# Side-chain changes in a helical minibinder against Coq10

The surface covered by the binder was largely helical, running from an aromatic and aliphatic patch to a stretch rich in charged and amide side chains, with neighbouring strands and loops completing the site. It belonged to the mitochondrial coenzyme Q-binding protein Coq10 from Teratosphaeriaceae.

Target sequence: MADYLSSAWGAPVSRRVTFSKTLPYHPSTVFSAAADIPAYSSFLSLVQSSAVISKDSHGLPKAAKLNVGYPRFGIEEEWPCRVTCDKTAGSVKIVKGGGNPEANEGVLEEWMILWKIQPSPGTAAGNGAIKTAEVEFTVEVKFRSNFYDQAFALLPNIAERVLARFENRVMEVDQAERKKRVAMLKEKAKLAAAQREKAKEEAAKKESAKQSQPSAKALPKKLEVRTKSNGAAGPALPSSKKASV

The 93-residue binder met this surface with two helices.

Starting sequence: GEEEEERRAAFSRRIQALIAEAQEESRRAQEEIDEELREFRRRRRRRRDDDEDRREREREEEFRLREELFDAADKALNDRLVFILVLLKKPKQ

Predicted complex (target, then binder):
Amino acid sequence: MADYLSSAWGAPVSRRVTFSKTLPYHPSTVFSAAADIPAYSSFLSLVQSSAVISKDSHGLPKAAKLNVGYPRFGIEEEWPCRVTCDKTAGSVKIVKGGGNPEANEGVLEEWMILWKIQPSPGTAAGNGAIKTAEVEFTVEVKFRSNFYDQAFALLPNIAERVLARFENRVMEVDQAERKKRVAMLKEKAKLAAAQREKAKEEAAKKESAKQSQPSAKALPKKLEVRTKSNGAAGPALPSSKKASV
Amino acid sequence: GEEEEERRAAFSRRIQALIAEAQEESRRAQEEIDEELREFRRRRRRRRDDDEDRREREREEEFRLREELFDAADKALNDRLVFILVLLKKPKQ
Repeated sequence: MADYLSSAWGAPVSRRVTFSKTLPYHPSTVFSAAADIPAYSSFLSLVQSSAVISKDSHGLPKAAKLNVGYPRFGIEEEWPCRVTCDKTAGSVKIVKGGGNPEANEGVLEEWMILWKIQPSPGTAAGNGAIKTAEVEFTVEVKFRSNFYDQAFALLPNIAERVLARFENRVMEVDQAERKKRVAMLKEKAKLAAAQREKAKEEAAKKESAKQSQPSAKALPKKLEVRTKSNGAAGPALPSSKKASV
Repeated sequence: GEEEEERRAAFSRRIQALIAEAQEESRRAQEEIDEELREFRRRRRRRRDDDEDRREREREEEFRLREELFDAADKALNDRLVFILVLLKKPKQ
């Protein structure tokens, strides 16, 4: 009786779930994954496509579009959304945007996804570098009708899997960032080696030019300059030899 | 009337039973995922861990295993969730 009257009487209510986890990745890497809306369709099974529509002054998402659906049942909805990224606070908030009235006739009246990412307190990697992040993931939904309210019971199961999938995505981003850093260091070493070879060539040229312009003012008179040309013994530094062993 | 109220009550009980089944299946799937990952990690720990390239390959292998396990669990949960939402949208017997 009371449940029946509450369902028929009350306005639709919001339901919220929050999960937290410590991830073994730098907070900036985790933030990058959370802000990468175009990649959402690659790791979230109900997101069929995802795109950024506009960006803020820092180049982070401001408006986006998600196509949410389940092709096995022939269901797909377009979800326009507003995105608020705050890199300093470590937050990415995604909420239902104003949109097409047909898209707003879905099951949900309102929804919000919130990522909060902070450095882990007191868990530096032993060399003082930040290697871990605290991630808080919140999902809040409001159904258009109390009739759908029973489906809230599955929200924690869905949200927990989203967080697990996100963790995999962060590992993928971290791996890509490390590969880029290694490639950049190899390129820098290559350029530094080339600059050292160029400096050796310039030094060899200066030494050769110096030998062809002897400081003859201090040269004694035409006393015998018997071995004048031998002062340029083969290159004091072969063009590449000094750099090798 | 009383017949209509009984139909609504029966439908609600059916929906609650479907939700309870989905929750239990999700819990069992998560337990199976956790066990599979523990076993994978246990086998890996018995190897010498002195090669960064090997560690990187093992992280990639674990990533693929997690994705496979998550894909299966997601399919099962999504099938049940969407079925329940379809029933709620068009209530039938």

Nothing was tested experimentally: all structures and effects on binding were model predictions. Each design was compared with the best one so far, called the parent sequence.

## 1. D74L

D74, in binder helix 2, hydrogen-bonded to target S45 and formed salt bridges with target R161 and R165. Changing it to leucine was predicted to diminish binding sharply. The variant could not be placed reliably on the target, plausibly because leucine offered these polar partners neither charge nor hydrogen bonding.

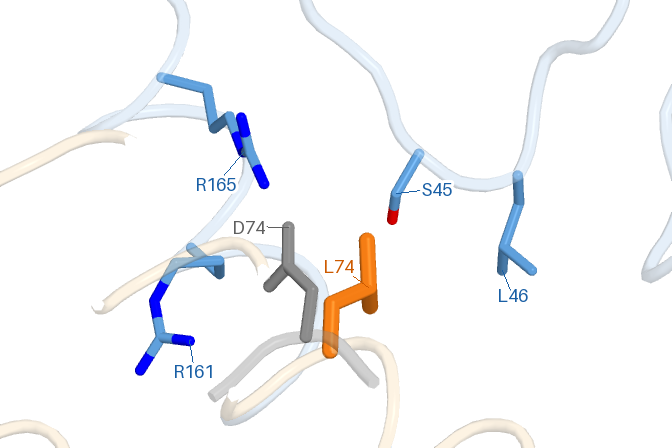
D74L overlaid on the parent's pose near target S45, R161 and R165, with the old side chain gray, the new one orange and target residues blue. These views use one predicted model apiece and draw its polar contacts as dashes; the text counts only contacts that most of the models share.

## 2. I19S and V86W

Binder I19, in helix 1, rested against target Q150, while V86, in helix 2, grazed target F73 and I75. Together, the changes were computed to be strongly unfavorable. S19 hydrogen-bonded to the Q150 backbone, and W86 found no lasting partner. Lost nonpolar packing at position 19 may have contributed, but the two effects were not separated.

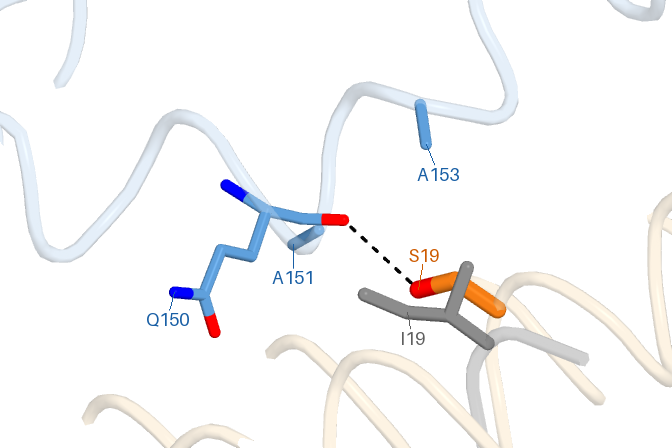
I19S beside target Q150, A151 and A153.

## 3. V82F

V82, in binder helix 2, lay against target Y70 and F73. Phenylalanine was predicted to boost binding, and V82F entered the parent sequence. The ring kept both partners and also reached target L46, G69 and I75, suggesting that it filled hydrophobic space that valine had left open.

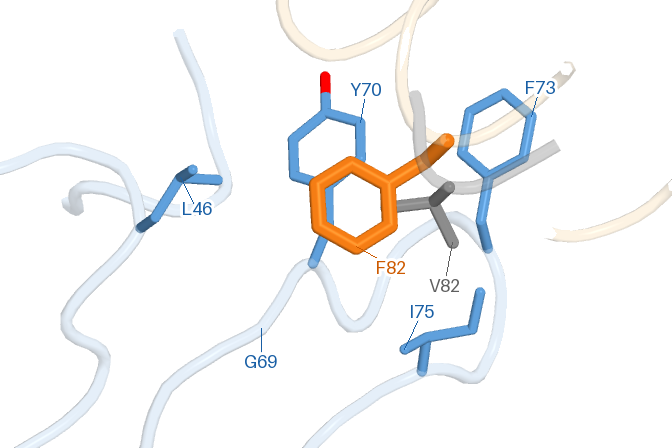
V82F among target L46, G69, Y70, F73 and I75.

## 4. D74T

Binder D74 still linked target S45, R161 and R165. Threonine in its place was expected to hurt binding and was not kept. It made only glancing contact with all three, so a short, neutral hydroxyl side chain seemed a poor substitute for the carboxylate.

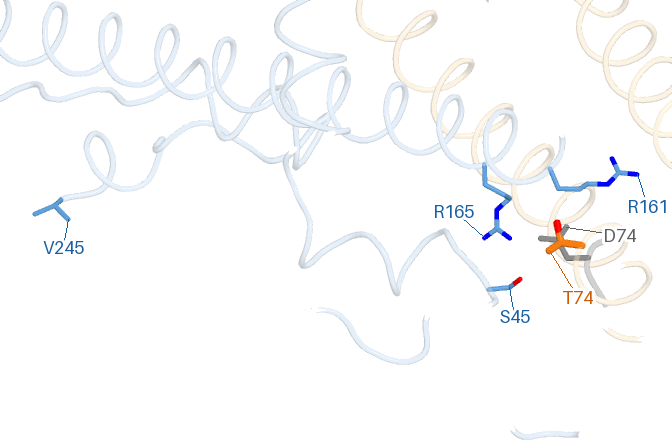
D74T facing target S45, R161 and R165.

## 5. F83Q and V86I

Late in binder helix 2, F83 leaned on target F73, and V86 brushed target F73 and I75. The double change left predicted binding about the same, and the parent sequence stood. Q83 retained the F73 contact, while I86 packed more fully against F73 and I75. Either both changes were tolerated or their effects cancelled.

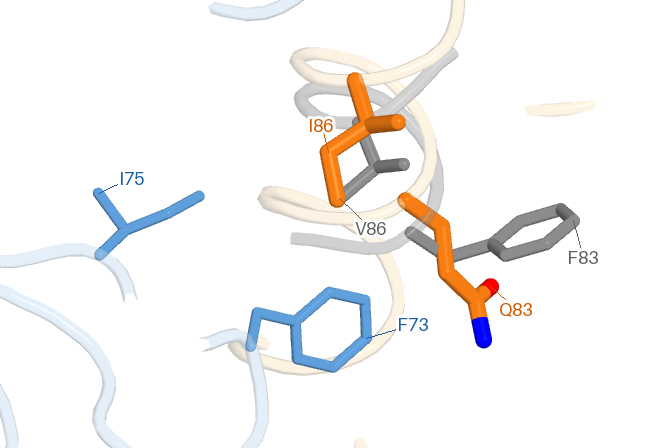
F83Q and V86I beside target F73 and I75.

## 6. E60D

E60, in binder helix 2, hydrogen-bonded to target Q175 and paired with target K179. Shortening it to aspartate was computed to be neutral, and the change was not adopted. D60 kept the hydrogen bond but lost the salt bridge, which probably contributed little.

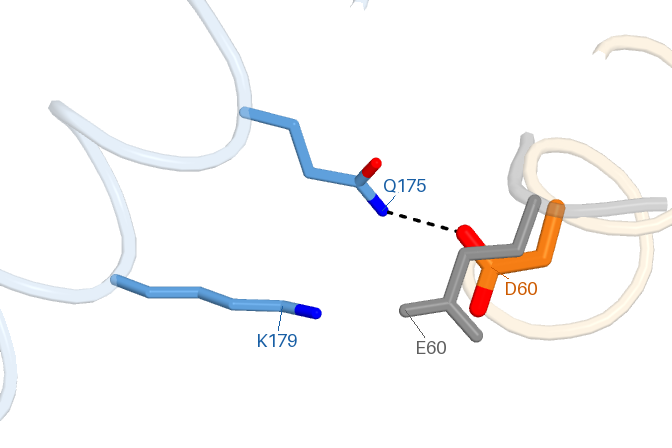
E60D near target Q175 and K179.

## 7. D74E

This change lengthened the binder aspartate that engaged target S45, R161 and R165. Predicted binding was essentially unchanged, so aspartate stayed. E74 preserved the S45 hydrogen bond and R165 salt bridge, though it only packed against R161. Set beside leucine and threonine, it suggested that a carboxylate mattered more than exact length.

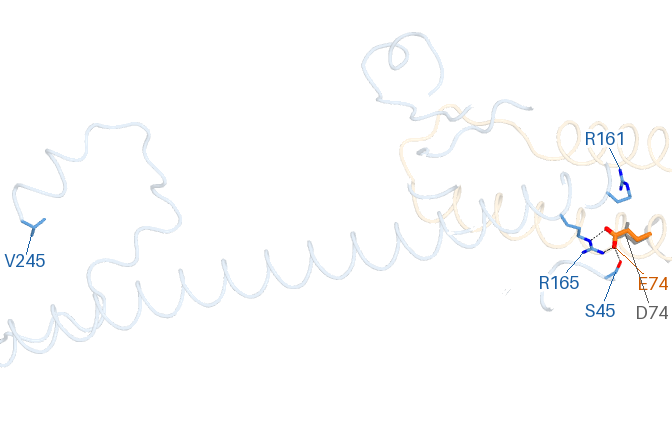
D74E with target S45, R161 and R165.

## 8. R43E and F63I

R43, in binder helix 1, had no persistent target contact, whereas F63, in helix 2, covered target N168, M171 and E172. The pair of changes was computed to be unfavorable and was dropped. E43 remained unengaged, and I63 stopped packing against N168 but kept its backbone hydrogen bond to it. Binder E56 also lost its salt bridge to target R178. Neither change could be blamed alone.

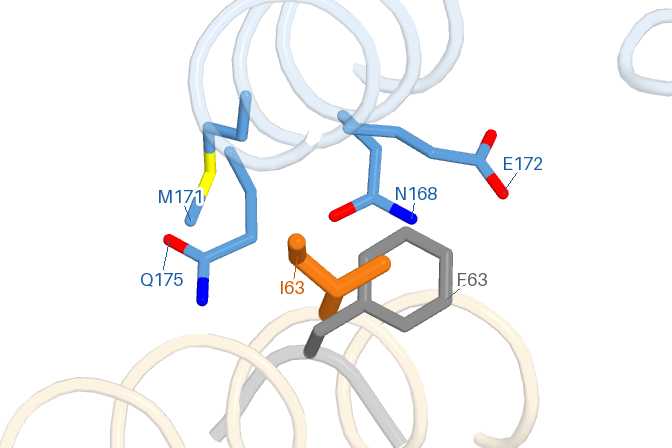
F63I against target N168, M171 and E172.

## 9. S26N and F63I

S26, in binder helix 1, touched target N157, and binder F63 lay across target N168, M171 and E172. This combination was expected to help binding, and both changes joined V82F in the parent sequence.

N26 hydrogen-bonded to target R161, while I63 made the same contacts as in design 8. The contrasting outcomes therefore pointed to the accompanying changes, with asparagine's longer reach a plausible benefit here. The effect of F63I alone remained unknown.

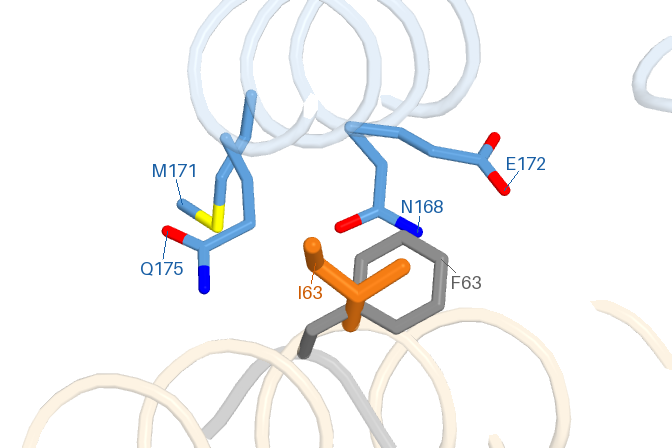
F63I beside target N168, M171, E172 and Q175.

## 10. R66Q and L85V

In binder helix 2, R66 rested on target N168, and L85 lightly touched target V107 and A151. Changing both was predicted to diminish binding greatly, and the parent sequence was retained. No dependable bound arrangement emerged, so there were no new contacts to explain the loss.

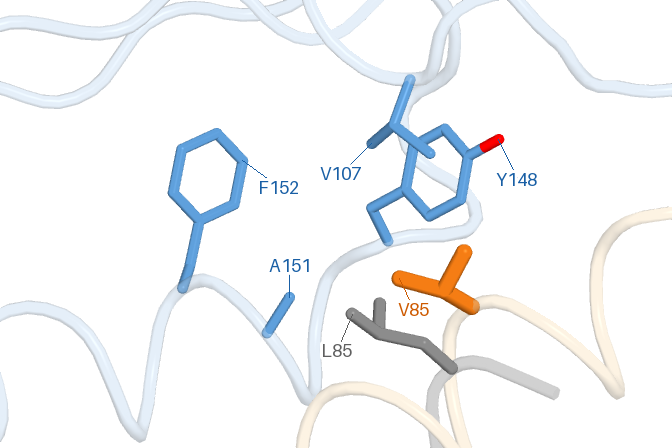
L85V near target V107, Y148, A151 and F152.

## 11. E52D and N78Y

Also in binder helix 2, E52 lacked a steady partner, while N78 hydrogen-bonded to target S45 and contacted target L46 and Y70. The changes made little computed difference and were not carried forward. D52 stayed unengaged. Y78 lost the hydrogen bond but added packing against target I158, perhaps an even trade.

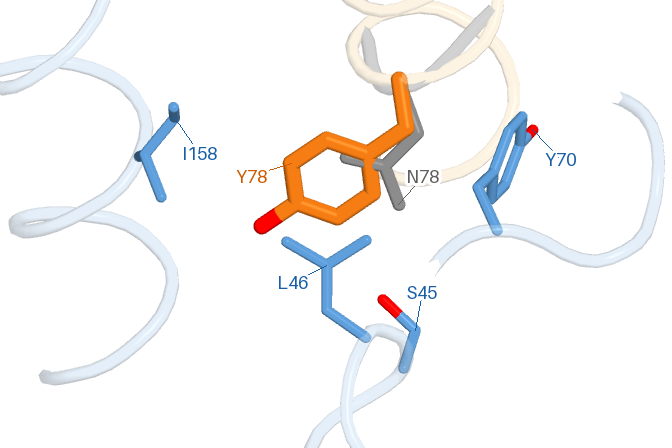
N78Y among target S45, L46, Y70 and I158.

## 12. R59W and E62W

R59, in binder helix 2, met target Q175 near the like-charged R178, and binder E62 skimmed target M171. Two tryptophans here were expected to hurt binding and were discarded. Both packed against M171, and W59 hydrogen-bonded to Q175, but binder E56 and F70 lost backbone hydrogen bonds to the target. The bulky rings may have shifted the helix, although the contacts gave no clear explanation.

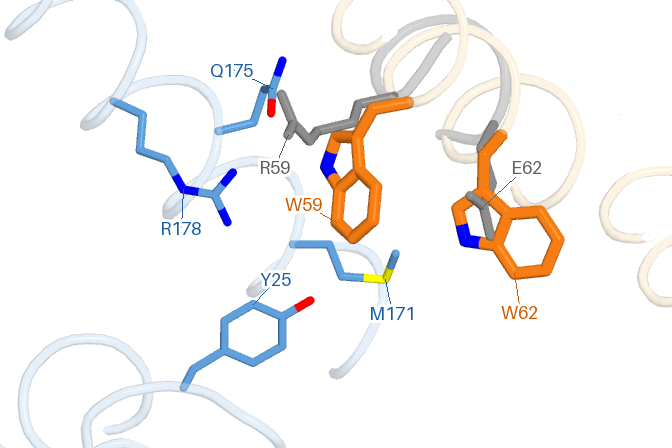
R59W and E62W near target M171, Q175 and R178.

## 13. L85V

Binder L85, in marginal contact with target V107 and A151, was now changed alone. Valine was computed to be neutral and was not retained. It packed against target I75 instead. This tolerance implied that the loss in design 10 arose from R66Q, either alone or in combination with L85V.

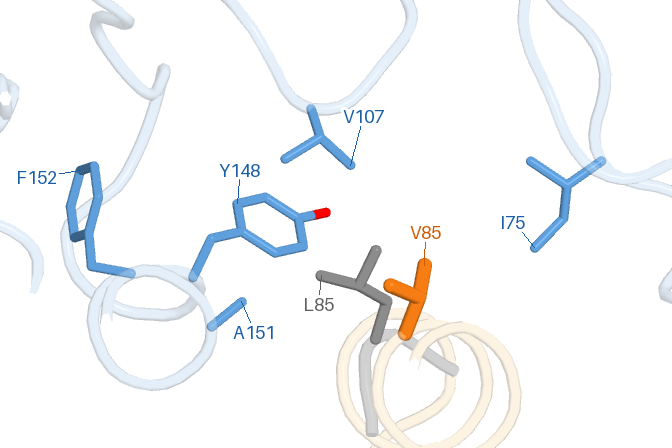
L85V with target I75, V107 and A151.

## 14. K75R

K75, in binder helix 2, made a backbone hydrogen bond to target Y70 and sat against the positive target R72. Arginine had no appreciable predicted effect, so lysine stayed. R75 no longer contacted R72 but kept the backbone bond. Relief of repulsion may have offset the lost packing.

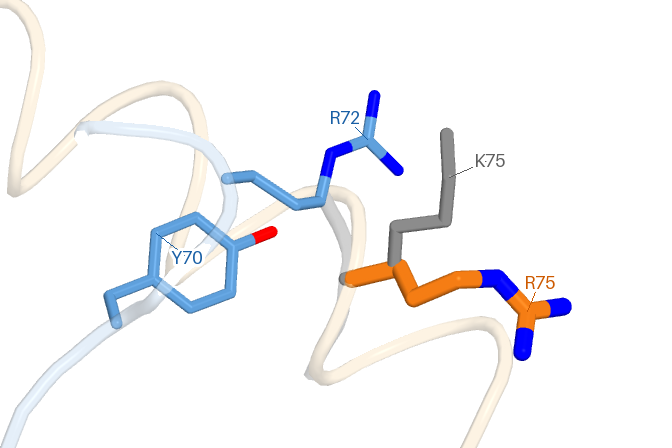
K75R beside target Y70 and R72.

## 15. E56S

E56, in binder helix 2, touched target K179 and hydrogen-bonded through its backbone to target Q175. With serine, predicted binding held level, and the parent sequence was unchanged. S56 exchanged the K179 contact for another hydrogen bond to Q175, suggesting that negative charge was dispensable here.

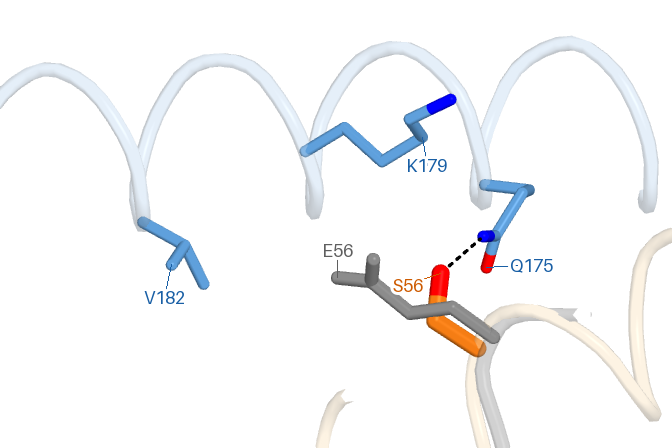
E56S near target Q175, K179 and V182.

## 16. I19K

In the parent sequence, binder I19 nestled against target Q150, A153 and L154. Lysine was computed to be highly unfavorable and was rejected. K19 still touched Q150 and A153 and hydrogen-bonded to the Q150 backbone, but lost L154. Consistent with design 2, a polar bond apparently could not replace branched hydrophobic packing.

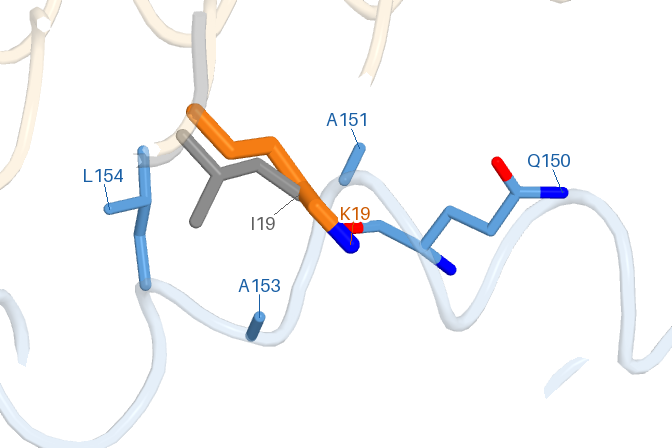
I19K against target Q150, A153 and L154.

## The final design and the target's preferences

Design 9, carrying S26N, F63I and V82F, was the best overall. It was predicted to bind better than the starting sequence, with a confidently modelled interface.

Final sequence: GEEEEERRAAFSRRIQALIAEAQEENRRAQEEIDEELREFRRRRRRRRDDDEDRREREREEEIRLREELFDAADKALNDRLFFILVLLKKPKQ

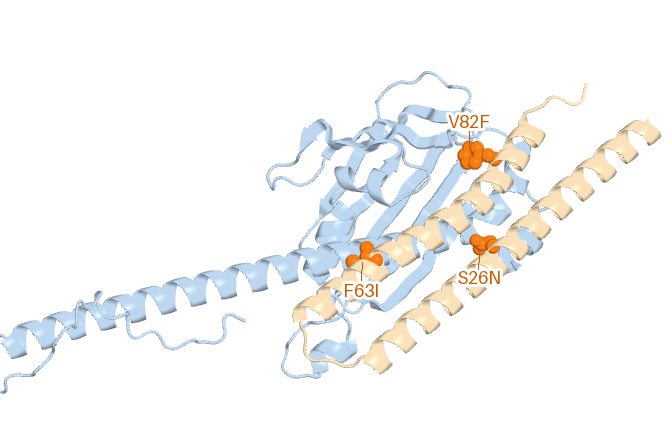
The final complex, with the target pale blue, the binder pale orange and side chains differing from the start shown as orange spheres.

The predictions favored a carboxylate at binder position 74, facing target S45, R161 and R165, together with hydrophobic packing from both helices. Phenylalanine at binder position 82 suited the patch of target L46, Y70, F73 and I75, and isoleucine at position 19 suited target Q150, A153 and L154. Less directly, they supported keeping binder R66 against target N168, and they favored binder N26 and I63 as a pair.

Binder positions 56, 60, 75 and 85 tolerated the single changes tried, without predicted gain. The predictions argued against uncharged replacements at position 74, polar or charged side chains at position 19, and paired bulky aromatics at positions 59 and 62.